Client: The target is a bacterial HEPN domain-containing protein: MNAIKDDLTKGWLIKAKRDLLSARQLAQGPAPLLDTAAYHCQQAGEKAIKGFLVFHDIRFEKTHDLDVLISQAAEIETGFLACRQAGRILTPLAVAFRYPGDYIEPELEEYQEAFSAAQEIYDFVTDLLPERLNA

The starting nanobody is: EVQLLESGGGEVQPGGSLRLSCAASGFTFSSAPMSWYRQAPGKQREWVSTIGKGGRTHYAESVKGRFTISRDNAKNTLYLQMSSLRAEDTAVYYCAALLYSKTTSDPREYWGQGTLVTVKP

Co-folded model of the target and the binder:
């Protein structure tokens, strides 16, 4: 049993789950913070895939581009190719609202699409990994 | 010894239905993610569907809405209900289990011998 790999993998999945929970919280209430919530959706998807790659001993690039990460994961499990559209929805959200002057606020529907995409990736990853690693 | 035995393949007309079964033994079925793959003549093996330990399902875009994966943990059996079959669904269908070594955590995929599905033009 590789306890260091298990701890690192679980760490990525815990952080991904926390990003999903943060996105949901930020999107609730009378004054939702949808730009920040959408950012966390991208982070959740990114971290979930990185957890999968760590578990399979695949070194990944320092990137927010989920197509790159999904392509690497697909070398282990081709089912990740079904996540490409989710990755395309999420990837721009890593930087889309980063700077003053980024005047395009996401609509509720855009956030909901991002959350569903992030949840899809997270669920696929956790369903493939051993139960002991579930966050 | 891990064993996976597919059955239920055969010939069917376009628009028809088939139900594939995979009998599993030699491992704790209820704790393993299970998948279906298929390989058409002259093509690479293609992922079709996965069902997780908790029953959550995932599908390739080409089969969403037409195929249903399910598992019966009491009978150690994986199923694929296929409907609205098309000529492009013609392939050998493989049952697969992803297991992890308890000592090294190394993943290992185990495959059945496959069952042929032919959708006549």
């Amino acid at each position: 049993m590789n306890a260091i790999k298990d701890d690192l993998t679980k760490g990525w999945l815990i952080k991904a789950k926390r990003d999903l929970l943060s996105a949901r919280q930020l999107a609730q209430g009378p004054a939702p913070l949808l730009d920040t919530a959408a950012y966390h959706c991208q982070q959740a998807g990114e971290k979930a895939i990185k957890g999968f790659l760590v578990f399979h001993d695949i070194r990944f690039e320092k990137t927010h581009d989920l197509d790159v990460l999904i392509s690497q994961a697909a070398e282990i499990e081709t089912g990740f190719l079904a996540c490409r559209q989710a990755g395309r929805i999420l990837t721009p959200l890593a930087v889309a609202f980063r700077y003053p002057g980024d005047y395009i606020e996401p609509e509720l529907e855009e956030y909901q699409e991002a959350f569903s995409a992030a949840q899809e990736i997270y669920d696929f990853v956790t369903d493939l990994l051993p139960e002991r690693l579930n966050a | 010894e891990v064993q996976l035995l597919e059955s239920g393949g055969g010939e069917v007309q376009p628009g028809g239905s088939l139900r594939l079964s995979c009998a599993a033994s030699g491992f704790t079925f209820s704790s393993a993610p299970m998948s279906w793959y298929r390989q058409a003549p002259g093509k690479q093996r293609e992922w079709v569907s996965t069902i997780g330990k908790g029953g959550r399902t995932h599908y390739a875009e080409s089969v969403k809405g037409r195929f249903t994966i399910s598992r019966d943990n009491a009978k150690n059996t994986l199923y694929l209900q296929m409907s609205s079959l098309r000529a492009e669904d013609t392939a050998v269908y493989y049952c697969a289990a992803l297991l992890y070594s308890k000592t090294t955590s190394d993943p290992r995929e185990y495959w059945g011998q496959g069952t042929l599905v032919t959708v006549k033009p």

Consultant: All structures and changes in binding discussed here are computed predictions, not laboratory measurements.

Client: What does E109R, in the binder's CDR3, do?

Consultant: Predicted affinity increases greatly. The binder's Glu109 sits close to the target's Glu77, putting two negative charges together, whereas Arg109 forms a salt bridge with it. Turning repulsion into attraction probably explains the gain, and this candidate becomes the parent.

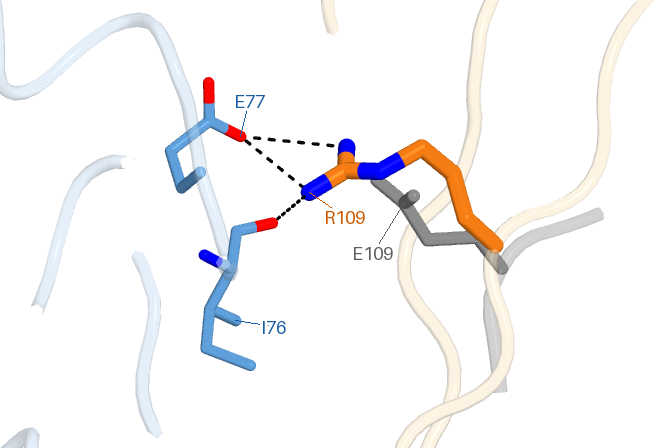
E109R beside target Ile76 and Glu77, with the old side chain gray, the new one orange and target residues blue. Throughout, dashed lines are the polar contacts of just the one model drawn; the text counts only contacts that most of the models share.

Client: What about P107Y in the same loop?

Consultant: It comes out behind the parent in the prediction and is dropped. Pro107 rests against target His56, while tyrosine lies against target Phe55, Pro130 and Arg132, hydrogen-bonding to the last. The binder's framework gains some contacts, but its Trp47 loses target Ala82, and its Tyr100 loses both target Phe55 and a hydrogen bond to the Leu128 backbone. The two tyrosines may be competing for one patch.

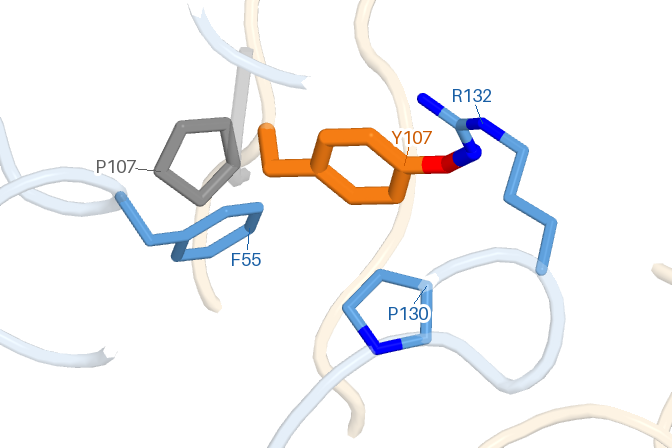
P107Y with target Phe55, Pro130 and Arg132, the old binder laid onto the new pose.

Client: How does H58T, in CDR2, fare?

Consultant: Predicted binding is much weaker. The binder's His58 lies against target Asp123 and Phe124 and hydrogen-bonds to Asp127. Threonine may be too short to do the same, but this candidate has no reliable modelled placement to check that against.

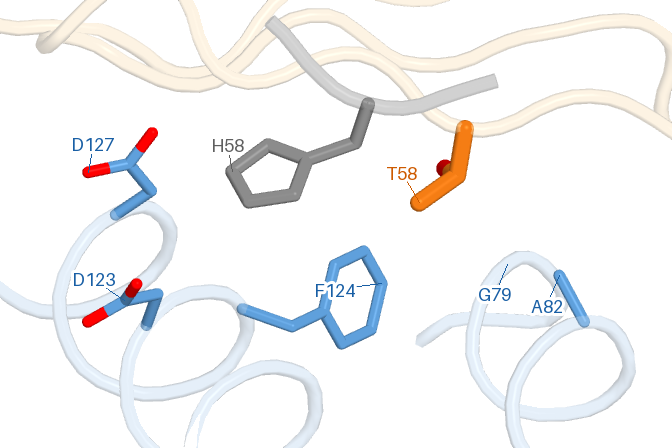
H58T shown with target Asp123, Phe124 and Asp127.

Client: And H58Y at that position?

Consultant: That substitution is expected to hurt, though less severely. Tyrosine keeps the contact with target Phe124 and the hydrogen bond to Asp127, and adds one to the Phe124 backbone, while binder Lys53 gains one to the backbone of target Thr126. However, packing against target Asp123 goes, and binder Trp47 loses Phe124. A ring seems useful here, with histidine's smaller one fitting better, so His58 stays.

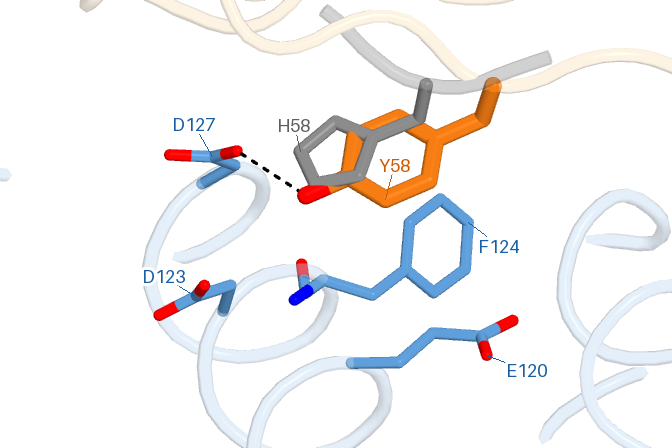
H58Y shown with target Glu120, Asp123, Phe124 and Asp127.

Client: What happens with R56Y, also in CDR2?

Consultant: Predicted affinity decreases sharply. The parent's Arg56 lies along a target helix and forms salt bridges with Asp123 and Asp127, one turn apart. The candidate's pose is too uncertain to interpret, but a neutral tyrosine cannot pair with those charges, which is the likely cost.

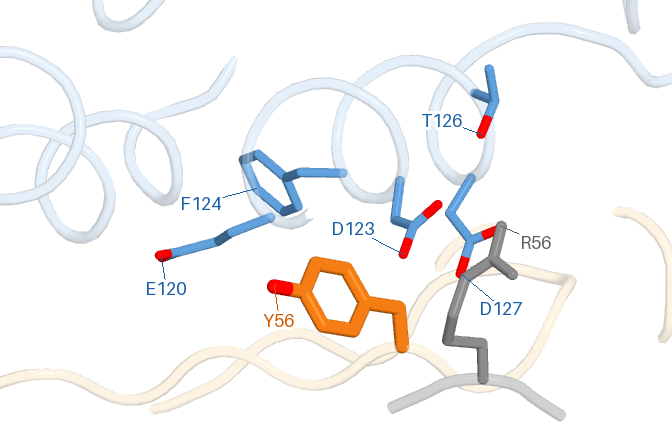
R56Y near target Asp123, Thr126 and Asp127.

Client: How about T50K in that loop?

Consultant: It is predicted to destabilize the complex badly. The binder's Thr50 only grazes target Phe124 and Leu128, and no dependable pose emerges with lysine. A long, charged side chain may be hard to accommodate beside those hydrophobic residues, so the parent keeps threonine.

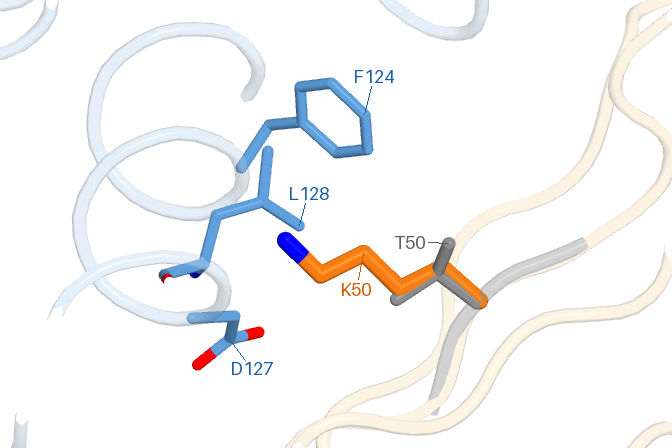
T50K with target Phe124, Asp127 and Leu128, the candidate laid onto the parent's pose.

Client: What does P33L do in CDR1?

Consultant: This candidate falls far behind in the prediction. The binder's Pro33 makes only glancing contact with target Asp127 and Leu128, and the leucine version cannot be placed with confidence. There may be too little room for it, or the loop may depend on proline's rigid backbone.

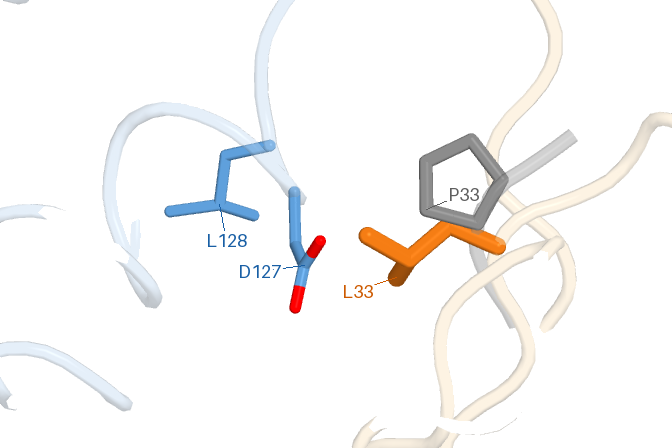
P33L beside target Asp127 and Leu128.

Client: And a polar side chain there, P33Q?

Consultant: Predicted binding is again far weaker, and the pose is again uncertain. Since hydrophobic and polar replacements both fare poorly, proline's compact shape or backbone constraint probably matters more than polarity. The binder keeps Pro33.

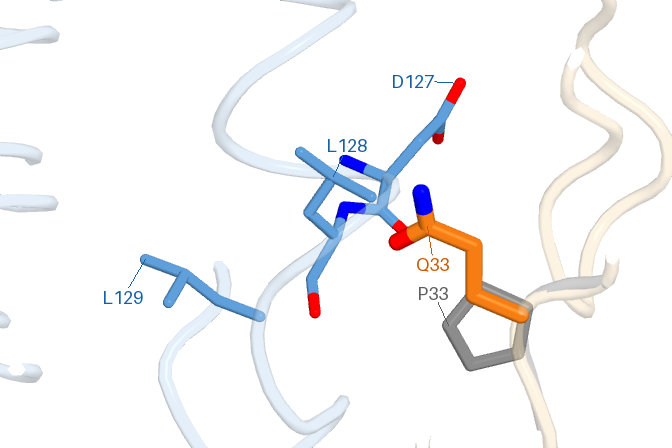
P33Q with target Asp127, Leu128 and Leu129, the candidate laid onto the parent's pose.

Client: Back in CDR2, what comes of G52N?

Consultant: It is expected to hurt a great deal. The binder's Gly52 just brushes target Asp127, whereas asparagine presses against it and forms a hydrogen bond. Those added contacts do not explain the result. Glycine may allow a loop shape that a side chain disturbs, and it stays.

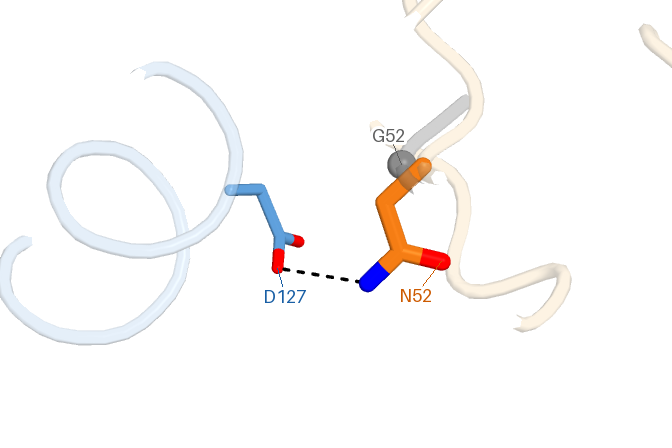
G52N next to target Asp127.

Client: What about Y100F in CDR3?

Consultant: Predicted binding is stronger. Removing the hydroxyl gives up a hydrogen bond to the backbone of target Leu128, but the ring still sits against target Phe55, Leu129 and Pro130. In addition, binder Leu98 now meets target Leu128, and binder Pro107 meets target Phe55. A plain ring may let the loop settle more snugly on this hydrophobic patch. The parent now carries E109R and Y100F.

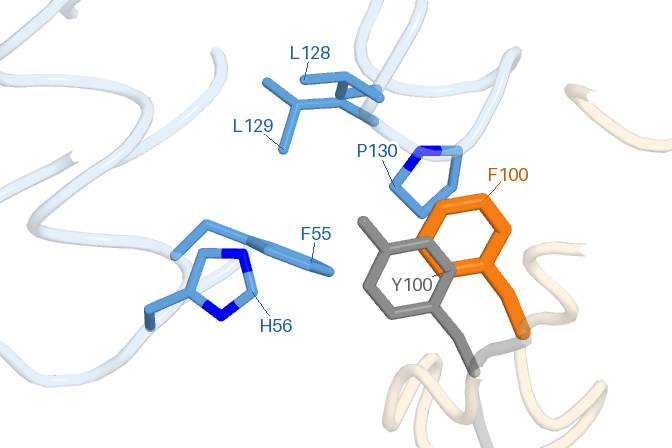
Y100F among target Phe55, His56, Leu128, Leu129 and Pro130.

Client: How does S105Y, further along CDR3, compare with that parent?

Consultant: Predicted affinity decreases. The binder's Ser105 hydrogen-bonds to target Arg132, while tyrosine only leans against it. The bulky ring apparently suits this spot less well than a small residue.

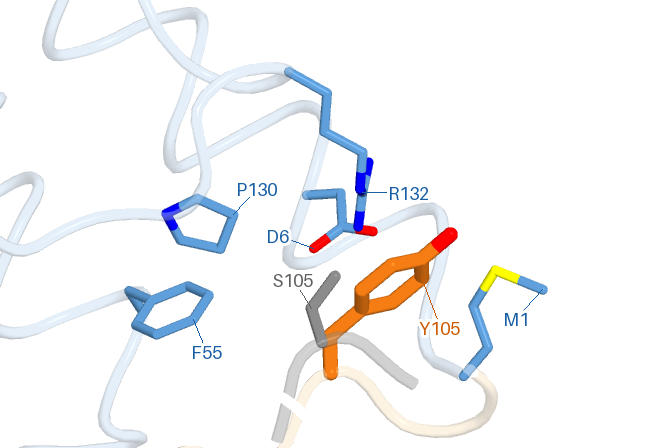
S105Y shown with target Asp6, Phe55, Pro130 and Arg132.

Client: And S105P?

Consultant: Predicted binding is essentially unchanged. Proline gives up the hydrogen bond to target Arg132 and only skims target Lys5 and Phe55, while binder Asp106 comes near the like-charged target Asp57. The hydrogen bond thus looks dispensable, suggesting that tyrosine's problem is more its bulk. The parent keeps Ser105.

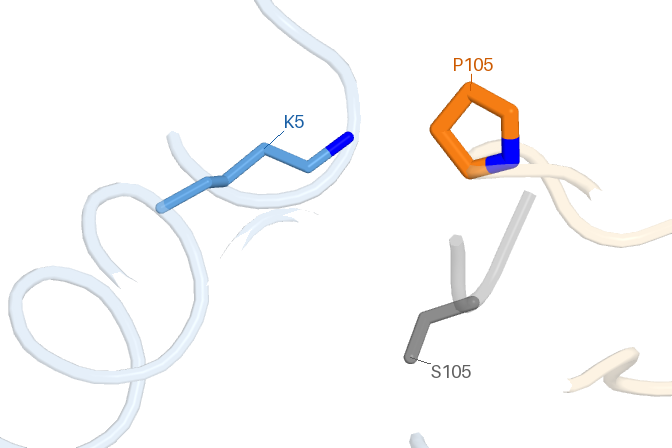
S105P with target Lys5, the old binder laid onto the new pose.

Client: What does R109Y do in CDR3?

Consultant: It is predicted to destabilize the complex. Tyrosine still reaches target Glu77, but with a hydrogen bond in place of arginine's salt bridge. This suggests that a positive charge contributes something beyond removing the original repulsion, and Arg109 stays in the binder.

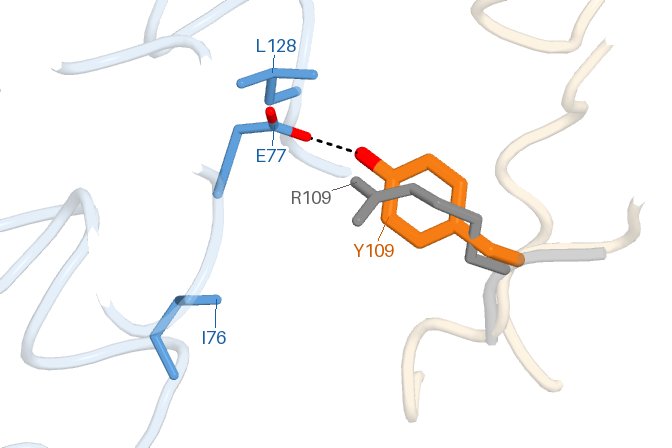
R109Y near target Ile76, Glu77 and Leu128.

Client: How about A32S in CDR1?

Consultant: The candidate comes out about level with the parent in the prediction and is not carried forward. Neither residue makes steady contact with the target. Elsewhere, binder Phe100 gains contact with target Leu128, binder Ser105 loses its bond to target Arg132, and binder Asp106 approaches target Asp57. These shifts may be minor or may cancel out.

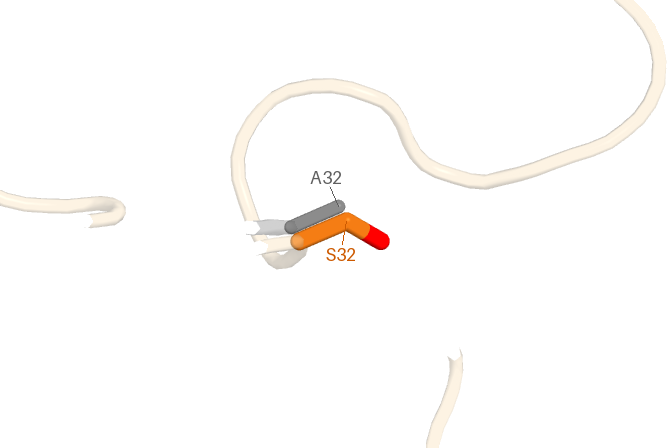
A32S, with no target residue close enough to be drawn.

Client: What is the effect of K53S in CDR2?

Consultant: It comes out ahead in the prediction and joins E109R and Y100F in the parent. The binder's Lys53 lies against target Glu131 and forms a salt bridge with it, while serine makes a hydrogen bond to the same residue. That exchange does not obviously explain a gain, though a short side chain may cost less to hold in place than a flexible lysine.

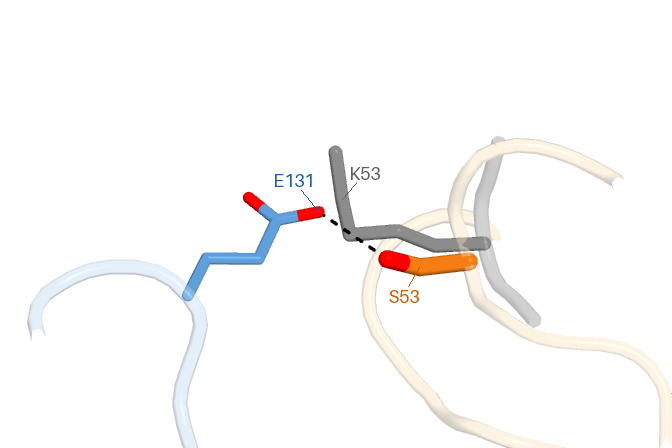
K53S beside target Glu131.

Client: And R56K, in the same loop?

Consultant: Predicted binding is far weaker, so arginine stays. The binder's Arg56 forms salt bridges with target Asp123 and Asp127 and a hydrogen bond to Thr126, whereas lysine scarcely reaches Asp127. The pose shifts, and binder Ser53 loses its bond to target Glu131. Taken with R56Y, this suggests that the site needs both arginine's charge and its broad guanidinium group, which can engage several partners at once.

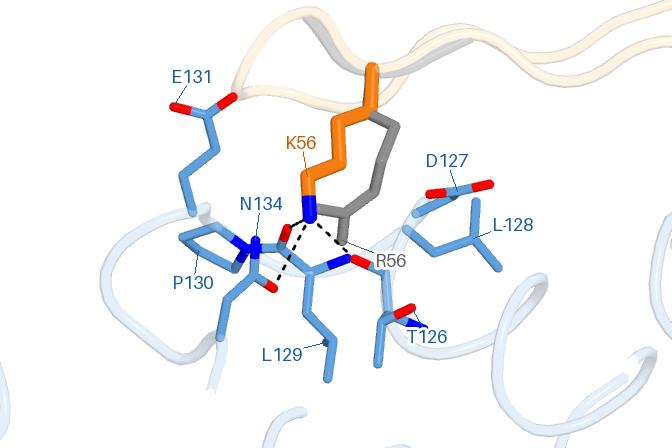
R56K with target residues including Thr126, Asp127 and Glu131, the old binder laid onto the new pose.

Client: Which candidate is best overall?

Consultant: The one combining E109R, Y100F and K53S. Its modelled interface is confident, and its predicted binding is much stronger than that of the starting nanobody.

Its sequence is: EVQLLESGGGEVQPGGSLRLSCAASGFTFSSAPMSWYRQAPGKQREWVSTIGSGGRTHYAESVKGRFTISRDNAKNTLYLQMSSLRAEDTAVYYCAALLFSKTTSDPRRYWGQGTLVTVKP

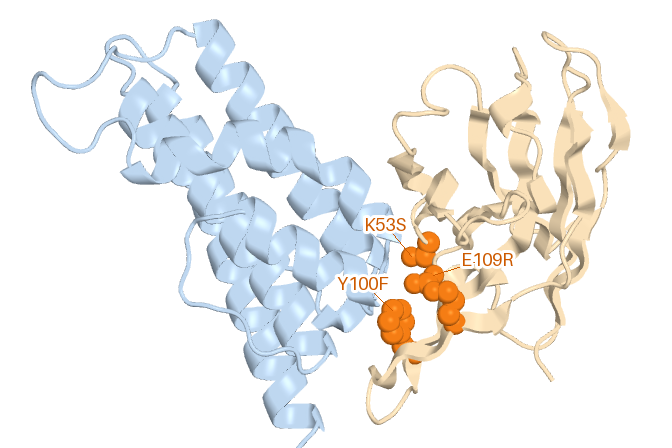
The whole final complex, with the target pale blue, the binder pale orange and the side chains that differ from the start as orange spheres.

Client: So what does this target want from a binder?

Consultant: The predictions favor arginines facing its acidic residues: binder Arg109 at target Glu77, and binder Arg56 across target Asp123 and Asp127. Hydrogen bonds accompany these, from binder Tyr37, His58 and Ser53 to target Glu77, Asp127 and Glu131, respectively.

They also favor nonpolar packing, with binder Phe100 on target Phe55, Leu129 and Pro130. Around it, binder Leu98 covers target Leu128, and binder Pro107 meets target Phe55 and His56. The framework's Trp47 rests on target Gly79, Ala82 and Phe124, though no candidate tests binder positions 37, 47 or 98.

On the binder, the predictions argue against an acid at 109, lysine or tyrosine at 56, threonine or tyrosine at 58, and tyrosine at 105 or 107. They also favor keeping Pro33, Thr50 and Gly52 compact: these residues hardly touch the target, yet every larger replacement tried is expected to weaken binding greatly.